The binder covers a largely β-strand surface of a lipoate–protein ligase from the Bacteria candidate phyla. Here the target presents the basic side chains of Arg3, Lys7 and Lys15 among the hydrophobic Ile5, Tyr6 and Leu13, with Leu88 on a nearby helix.

Target sequence: MQRAIYKVPDGKLIKILLEEEGGSISSIQITGDFFIYPEENIEQLEHALRGCTREEKALTERLEKFQHESPTEFFGLDIPSLVHTILLAQ

The starting design, an 88-residue minibinder, meets this surface mainly with its own strands: SNPQYPITLISGKNEIDAVIYPISENKWRAEIYVEINGRSVQSEPKIFDIDAKDFEKAEEKALALALKEMLKVFGESEPEQIIFQENV

Predicted complex (target, then binder):
């Protein structure tokens, strides 16, 4: 289990717990005092990251695709800050 | 961006997260977050400004503040685990 915590500048706290298998995310939990709308999209977003390599471009593209296909509003974080936090986990 | 240095105190299902960062020469800020049963229980973190000549002293003071908060909100003086995250 790898973890990271990151306070987004002018934003909220992001907490990541993740597991890797073969260099790809096998499970991830994204928590913190941020808000997303619709609130239930957090689980779908977590599932969308499974199988993604922990690389900035791959993660960004996966999250942007998710947001396009399942429109989600972020409050207190954004895709760059979420990618940053995922890459910090160890 | 500005570096930050998280410390996490774990006690069962409860956590204190202290995020430490510099704000100016010899001045640091610690933001203290409280989590109970995996959920944030505060609308905003507690914020403390710290006078310290280097990170090691700032970290010591921030840890002391986090332990004090843990005692206040969890009634416990010793965490089960302390996690120091590298500069982020």
């Amino acid at each position: 289990m790898q973890r990271a915590i990151y306070k987004v500048p002018d934003g909220k706290l992001i907490k990541i717990l993740l597991e890797e298998e073969g260099g790809s995310i096998s499970s991830i939990q994204i928590t913190g005092d941020f808000f997303i709308y619709p609130e239930e999209n957090i689980e779908q977003l977590e599932h969308a990251l499974r199988g993604c390599t922990r690389e900035e471009k791959a993660l960004t593209e996966r999250l942007e695709k998710f947001q396009h296909e399942s429109p989600t509003e972020f409050f207190g974080l954004d895709i760059p800050s979420l990618v940053h936090t995922i890459l910090l986990a160890q | 961006s500005n570096p930050q240095y998280p410390i996490t105190l774990i006690s069962g299902k409860n956590e204190i997260d202290a995020v430490i960062y510099p704000i100016s020469e010899n001045k640091w800020r610690a933001e203290i977050y409280v989590e109970i049963n995996g959920r944030s229980v505060q609308s905003e973190p507690k914020i403390f400004d710290i006078d310290a000549k280097d990170f090691e002293k700032a970290e010591e003071k921030a840890l002391a503040l986090a332990l004090k908060e843990m005692l206040k909100v969890f009634g416990e003086s010793e965490p089960e685990q302390i996690i120091f995250q590298e500069n982020v």

All structures are modelled, and every verdict on binding comes from a computed assessment of the interface, with nothing measured. Each round mutates the parent, meaning the best design so far. Residues belong to the binder unless marked as the target's.

## Round 1: positions 83 and 85

Ile83 to Tyr and Gln85 to Ser alter the fifth strand, where Ile83 rests against target Arg3 and Gln85 touches target Ala4 and hydrogen-bonds to the backbone of target Ile5. Predicted affinity falls. Tyrosine keeps the arginine contact, but serine makes no lasting contact, so the lost backbone bond may be the cost.

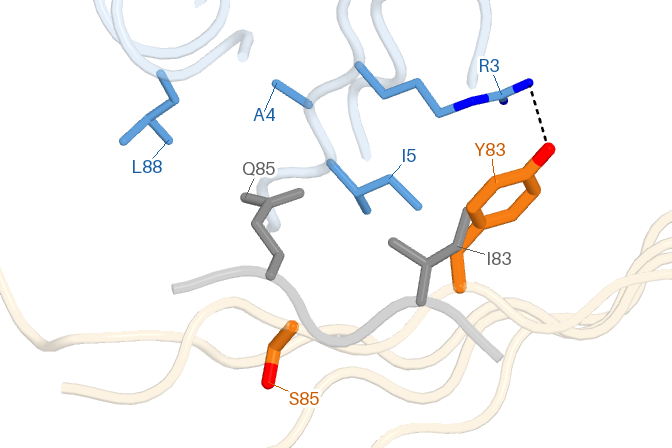
Gln85 to Ser and Ile83 to Tyr near target Arg3, Ala4 and Ile5, with old side chains gray, new ones orange and target residues blue. Throughout, dashed lines are the polar contacts of just the one model drawn; the text follows the consensus of the predictions, so the two can differ.

## Round 2: positions 6 and 35

Pro6, which lies against target Ile5, becomes Leu, and Glu35, salt-bridged to target Lys15, becomes Lys. The variant scores far below the parent and has no reliable binding pose. Repulsion between the lysines is plausible, though losing the rigid proline could also matter.

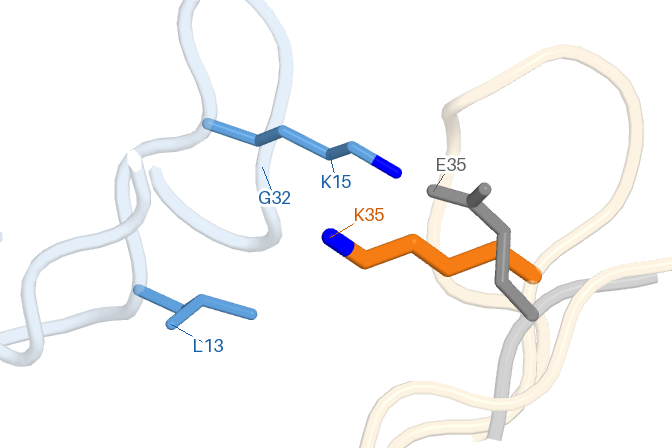
Glu35 to Lys beside target Leu13, Lys15 and Gly32.

## Round 3: positions 4 and 8

The mutations are Gln4 to Phe and Thr8 to Asp. Gln4 lies along target Tyr6 and Lys7, bonding to the latter's backbone, while Thr8 hydrogen-bonds to target Arg3. The calculation strongly disfavors the pair. Asp8 forms a salt bridge with that arginine, but Phe4 sits on target Ile5 and Tyr6 without the backbone bond, suggesting that the ring is a poor substitute for glutamine.

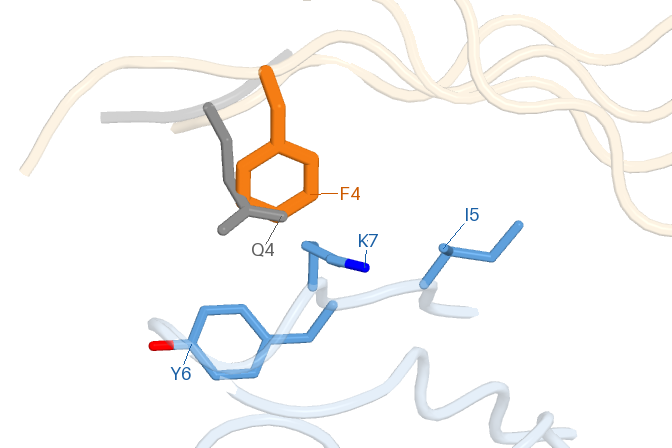
Gln4 to Phe with target Ile5, Tyr6 and Lys7.

## Round 4: positions 33 and 85

Tyr33 to Gln replaces a ring resting on target Leu13, and Gln85 to His replaces the amide bonded to the backbone of target Ile5. This design scores below the parent. Gln33 only grazes the leucine, and His85 contacts target Arg3 and Ile5 without the bond. Either loss could be responsible.

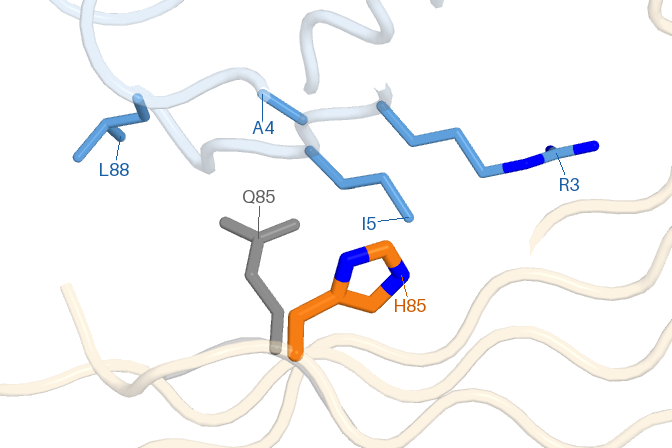
Gln85 to His near target Arg3, Ala4, Ile5 and Leu88.

## Round 5: positions 33 and 35

Tyr33 to His changes the ring over target Leu13, while Glu35 to Lys reverses a charge paired with target Lys15. Predicted affinity drops. Histidine still reaches the leucine, but Lys35 sits close to the target's like charge, a likely penalty. Gln85 also loses its backbone bond.

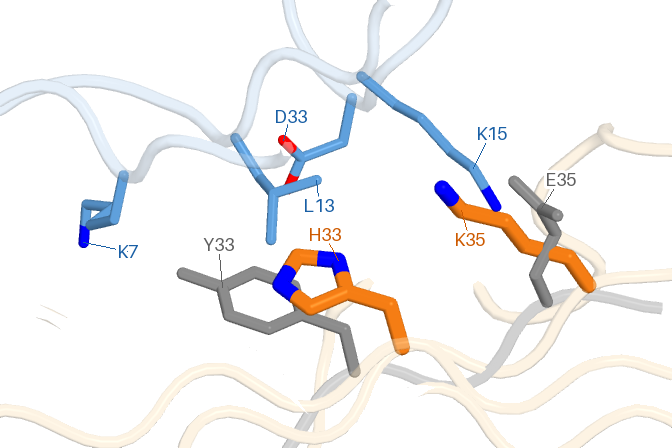
Tyr33 to His and Glu35 to Lys facing target Lys7, Leu13, Lys15 and Asp33.

## Round 6: positions 4 and 15

Gln4 to Tyr alters the contact with target Tyr6 and Lys7, and Glu15 to Gln neutralizes another partner of target Lys15. Predicted affinity falls sharply. Tyr4 keeps glutamine's contacts, including the backbone bond, while Gln15 trades a salt bridge for a hydrogen bond. The missing charge may matter, but both aromatics tried at position 4 accompany large losses, so bulk there is also suspect.

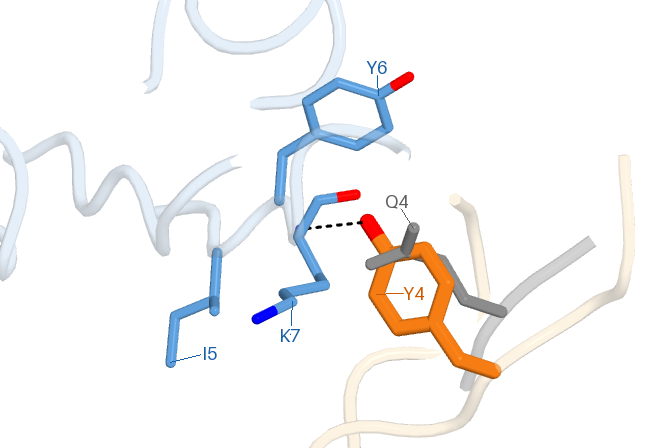
Gln4 to Tyr alongside target Ile5, Tyr6 and Lys7.

## Round 7: positions 85 and 86

Gln85 to Ala removes the side chain touching target Ala4 and Ile5, and Glu86 to Phe replaces one that just brushes target Gln90. The variant scores about level with the parent, which is kept. Neither new residue holds a contact, but Asn87 now bonds to the backbone of target Ile5 and touches target Leu88, perhaps standing in for the glutamine.

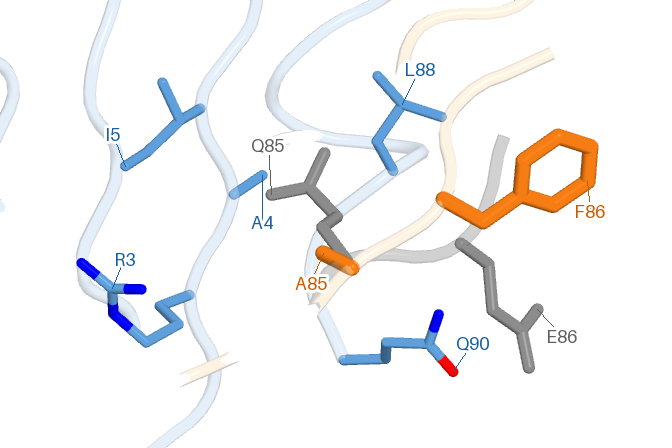
Gln85 to Ala and Glu86 to Phe near target Ala4, Ile5, Leu88 and Gln90.

## Round 8: positions 21 and 55

Tyr21 to Phe, on the second strand, comes with Phe55 to Leu, in the helix. Neither original residue has a persistent target contact. Predicted affinity rises, and both mutations pass into the new parent.

Phe21 leans on target Lys7, Tyr33 gains a hydrogen bond to that lysine, and Asp17 fits against target Leu13 and Lys15, although Thr8 loses its hydrogen bond. Without a hydroxyl, the ring may better suit the lysine's hydrocarbon stem. Leu55 stays off the interface, but an indirect contribution cannot be excluded.

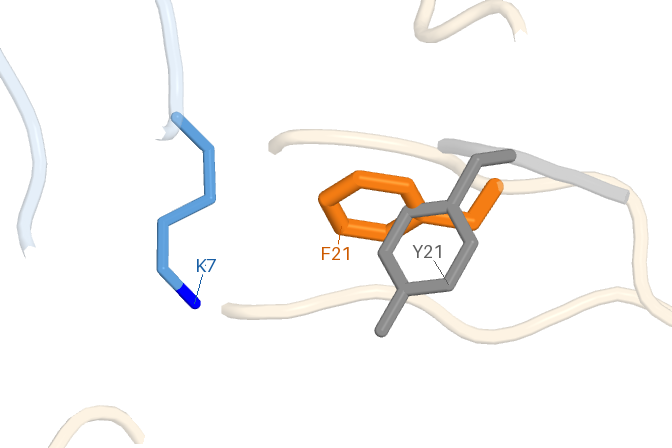
Tyr21 to Phe next to target Lys7.

## Round 9: positions 17 and 31

Asp17 to Val and Glu31 to Lys replace acids salt-bridged to target Lys15 and Lys7, respectively. Asp17 also touches target Ile5 and Leu13. The calculation heavily disfavors the result and finds no dependable pose. Removing both acids and adding a positive charge probably clashes with this basic surface.

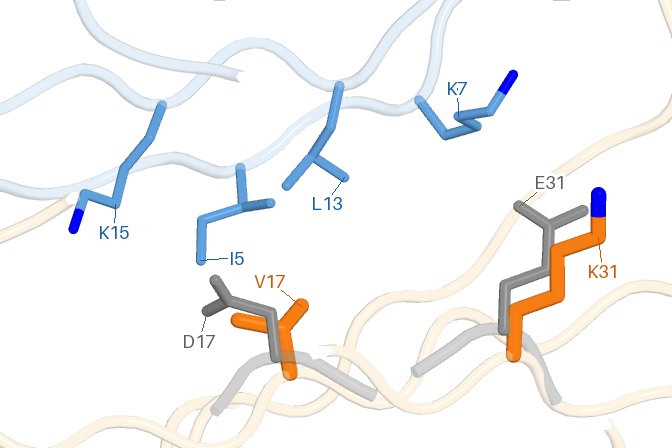
Asp17 to Val and Glu31 to Lys with target Ile5, Lys7, Leu13 and Lys15.

## Round 10: positions 1 and 26

Ser1 to Gly and Asn26 to Asp change loop residues with no regular target contact. Predicted affinity is essentially unchanged, and the parent stays. The replacements also remain off the interface, so the added negative charge has no evident partner.

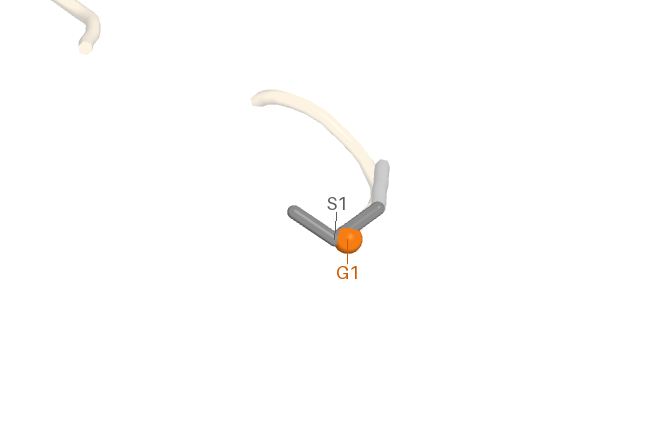
Ser1 to Gly, with no target residue near enough to draw.

## Round 11: positions 1 and 43

Ser1 to Gly, away from the target, is now paired with Ser43 to Val, in a loop that skims target Lys12. The calculation has no clear preference, so neither is kept. Valine's contact is as faint as serine's, which probably explains the indifference.

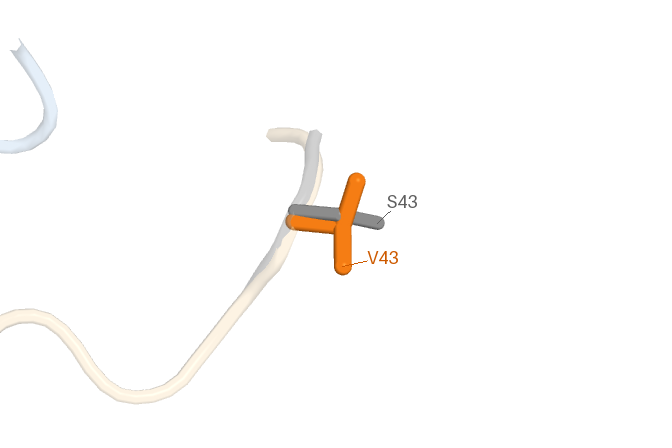
Ser43 to Val, with no target residue close enough to appear.

## Round 12: positions 21 and 33

Phe21 to Lys and Tyr33 to Phe both affect target Lys7, which touches the first ring and hydrogen-bonds to the second. Tyr33 also contacts target Leu13 and Asp33. The pair scores below the parent. Lys21 makes no stable contact, and Phe33 keeps the packing without the hydrogen bond. Weaker support for target Lys7, with a positive charge added nearby, is the likely cause.

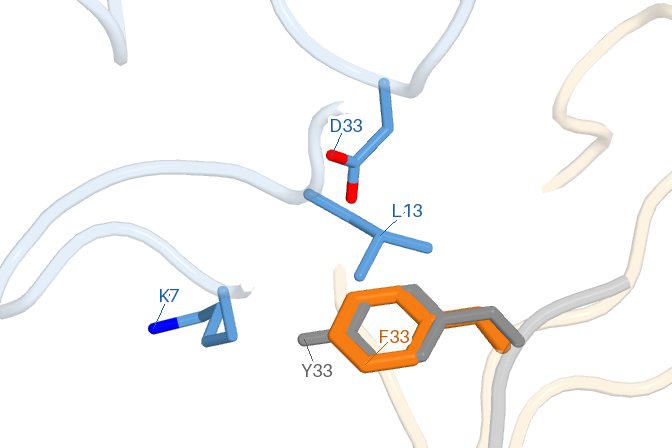
Tyr33 to Phe among target Lys7, Leu13 and Asp33.

## Round 13: positions 31 and 33

Glu31 to Asp shortens the acid paired with target Lys7, and Tyr33 to Trp enlarges the ring contacting target Lys7, Leu13 and Asp33. Predicted affinity holds about steady, leaving the parent in place. Asp31 scarcely reaches the lysine, and Asp17 loses its salt bridge. Trp33 may compensate by covering target Lys7 and Leu13 and hydrogen-bonding to target Asp33.

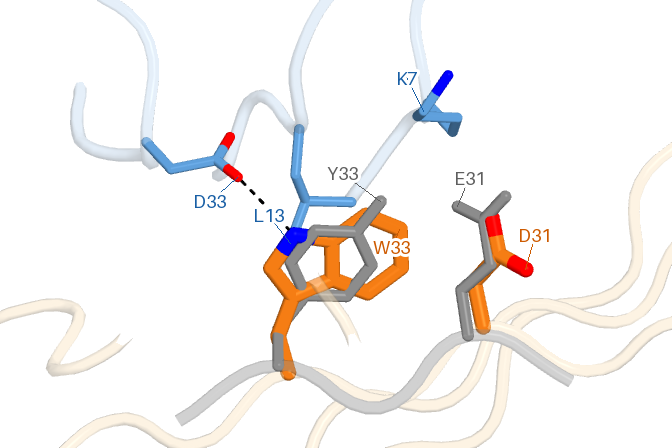
Tyr33 to Trp and Glu31 to Asp near target Lys7, Leu13 and Asp33.

## Round 14: positions 10 and 19

Ile10 to Val and Val19 to Arg change residues in light contact with the target, the first at its Arg3 and the second at its Lys7 and Leu13. Predicted affinity falls steeply, and no trustworthy pose emerges. The arginine is the likelier cause, since it brings bulk and positive charge close to target Lys7.

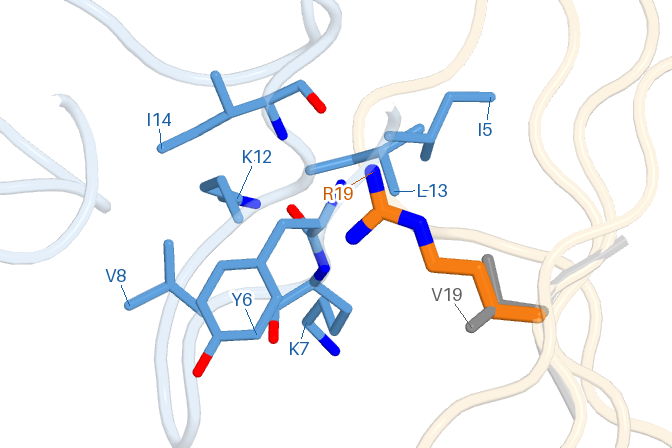
Val19 to Arg, laid onto the parent's pose, near target Ile5, Lys7 and Leu13.

## Round 15: positions 83 and 85

Ile83, against target Arg3, becomes Glu, while Gln85, which touches target Ala4 and bonds to the backbone of target Ile5, becomes Val. The calculation disfavors this combination. Glu83 gains a salt bridge to the arginine, Val85 packs against target Arg3 and Ala4, and Asn87 takes over the backbone bond. Asp17 slips off target Ile5, but the contacts do not clearly explain the decline.

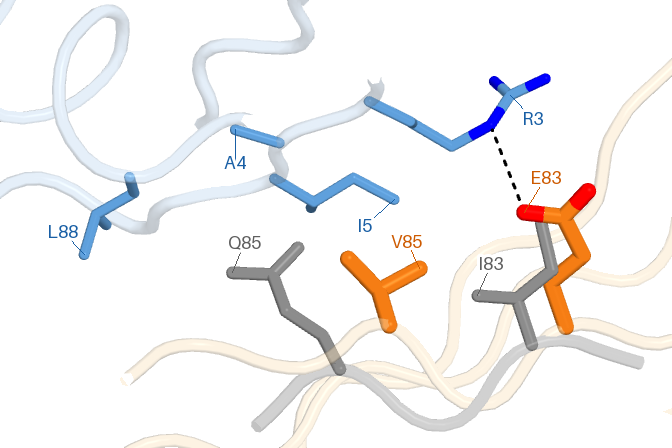
Gln85 to Val and Ile83 to Glu beside target Arg3, Ala4 and Ile5.

## Round 16: positions 81 and 85

Gln81 to Glu changes a residue with no consistent target contact, and Gln85 to Arg changes the one lying on target Ala4 and Ile5. The variant scores above the parent and replaces it, carrying both mutations forward.

Arg85 hydrogen-bonds to the backbones of target Arg3 and Gln90, and Asn87 picks up the bond to target Ile5, while Ile83 leaves target Arg3. Arginine's length and multiple donors plausibly let it link both ends of the target sequence. Glu81 makes no direct contact, though its charge could help at a distance.

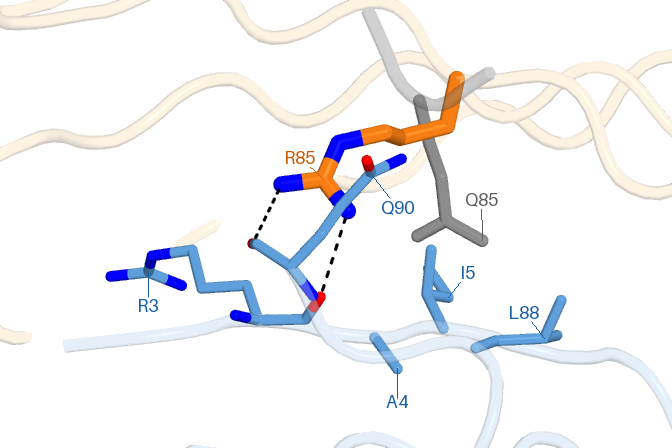
Gln85 to Arg with target Arg3, Ile5, Leu88 and Gln90.

## Round 17: positions 17 and 35

Asp17 to Phe and Glu35 to Val make two partners of target Lys15 hydrophobic. Asp17 also touches target Ile5, and Glu35 hydrogen-bonds to target Thr31. This design scores far below the parent. Phe17 spreads over target Ile5, Leu13 and Lys15, Val35 disengages, and Arg85 loses its backbone bonds. The added packing apparently cannot replace the paired charges.

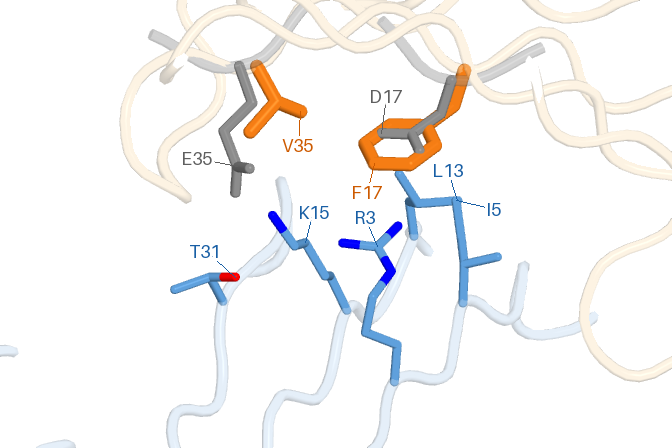
Asp17 to Phe and Glu35 to Val around target Ile5, Leu13, Lys15 and Thr31.

## Round 18: positions 33 and 40

Tyr33 to Trp replaces the ring bonded to target Lys7, and Ser40 to Val changes a loop residue touching target Asp33. Predicted affinity hardly moves, and the parent is retained. Trp33 again covers target Lys7 and Leu13 and bonds to target Asp33, while Val40 contacts target Gly32. Tryptophan seems to trade one polar partner for another.

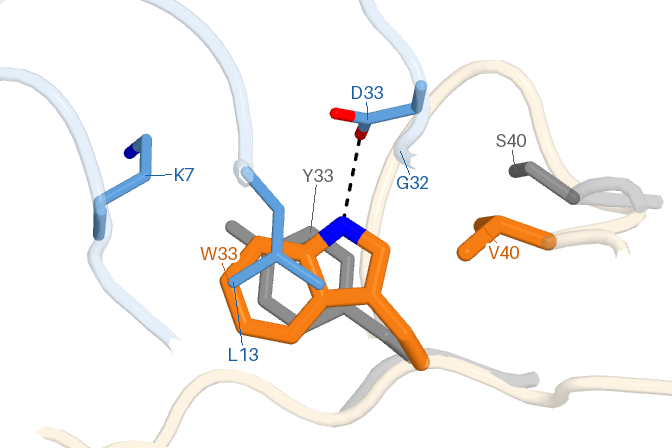
Tyr33 to Trp and Ser40 to Val near target Lys7, Leu13, Gly32 and Asp33.

## Round 19: positions 35 and 40

Glu35 to Ile removes the acid engaging target Lys15 and Thr31, and Ser40 to Lys lengthens the residue against target Asp33. The variant is disfavored by the calculation. Ile35 only packs against the lysine, Asp17 loses its salt bridge too, and Lys40 finds no partner. Poorer charge pairing at target Lys15 is the probable reason.

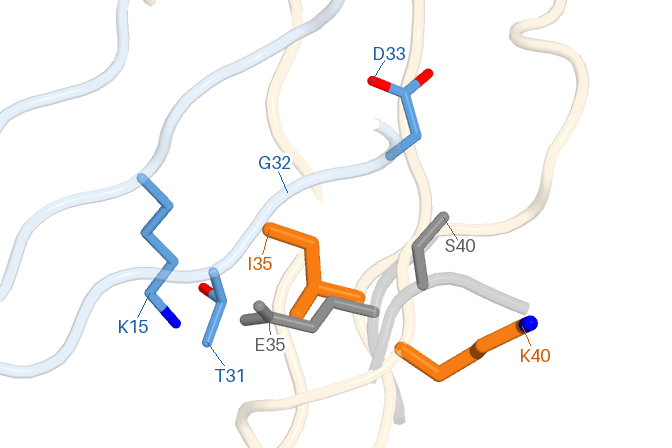
Glu35 to Ile and Ser40 to Lys near target Lys15, Thr31, Gly32 and Asp33.

## The resulting design and what the target asks for

The best design is the one from round 16, combining Tyr21 to Phe, Phe55 to Leu, Gln81 to Glu and Gln85 to Arg. It has a confidently modelled interface and scores far above the start in predicted affinity.

Final sequence: SNPQYPITLISGKNEIDAVIFPISENKWRAEIYVEINGRSVQSEPKIFDIDAKDLEKAEEKALALALKEMLKVFGESEPEEIIFRENV

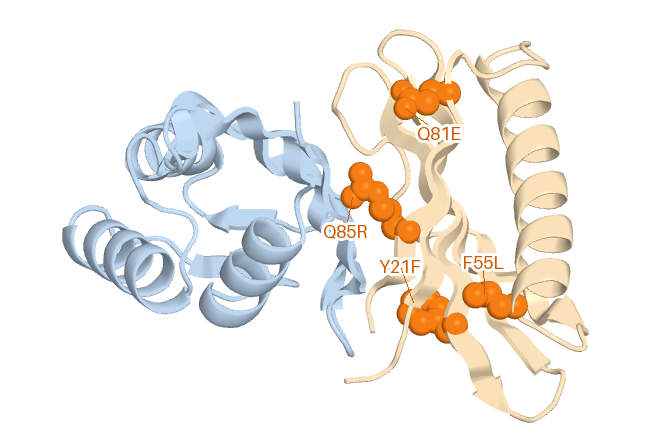
The whole final complex, with the target pale blue, the binder pale orange and side chains that differ from the start as orange spheres.

Because mutations came in pairs, preferences at single positions remain inferences. The predictions favor an acidic face opposite the target's basic residues. Glu15, Asp17 and Glu35 surround target Lys15, with Glu15 also reaching target Arg3, while Glu31 pairs with target Lys7 and Glu44 with target Lys12. Every variant that gives up an acid at 15, 17, 31 or 35 scores lower, though Asp is tolerated at 31 alongside Trp33.

Around target Lys7 and Leu13, the calculation prefers Phe at 21 and a large aromatic with a hydrogen-bond donor, Tyr or Trp, at 33. Along the target's first strand, it favors keeping Gln4 and Pro6, and having Arg85 and Asn87 bond to the target's backbone.

The changes to avoid, by these predictions, are positive charges at 19, 21, 31 or 35, hydrophobic replacements for Asp17 or Glu35, and aromatics at 4. Positive charge is accommodated at 85, where it finds backbone partners, whereas a new salt bridge to target Arg3 from position 8 or 83 is not enough to raise predicted affinity in the pairs tried.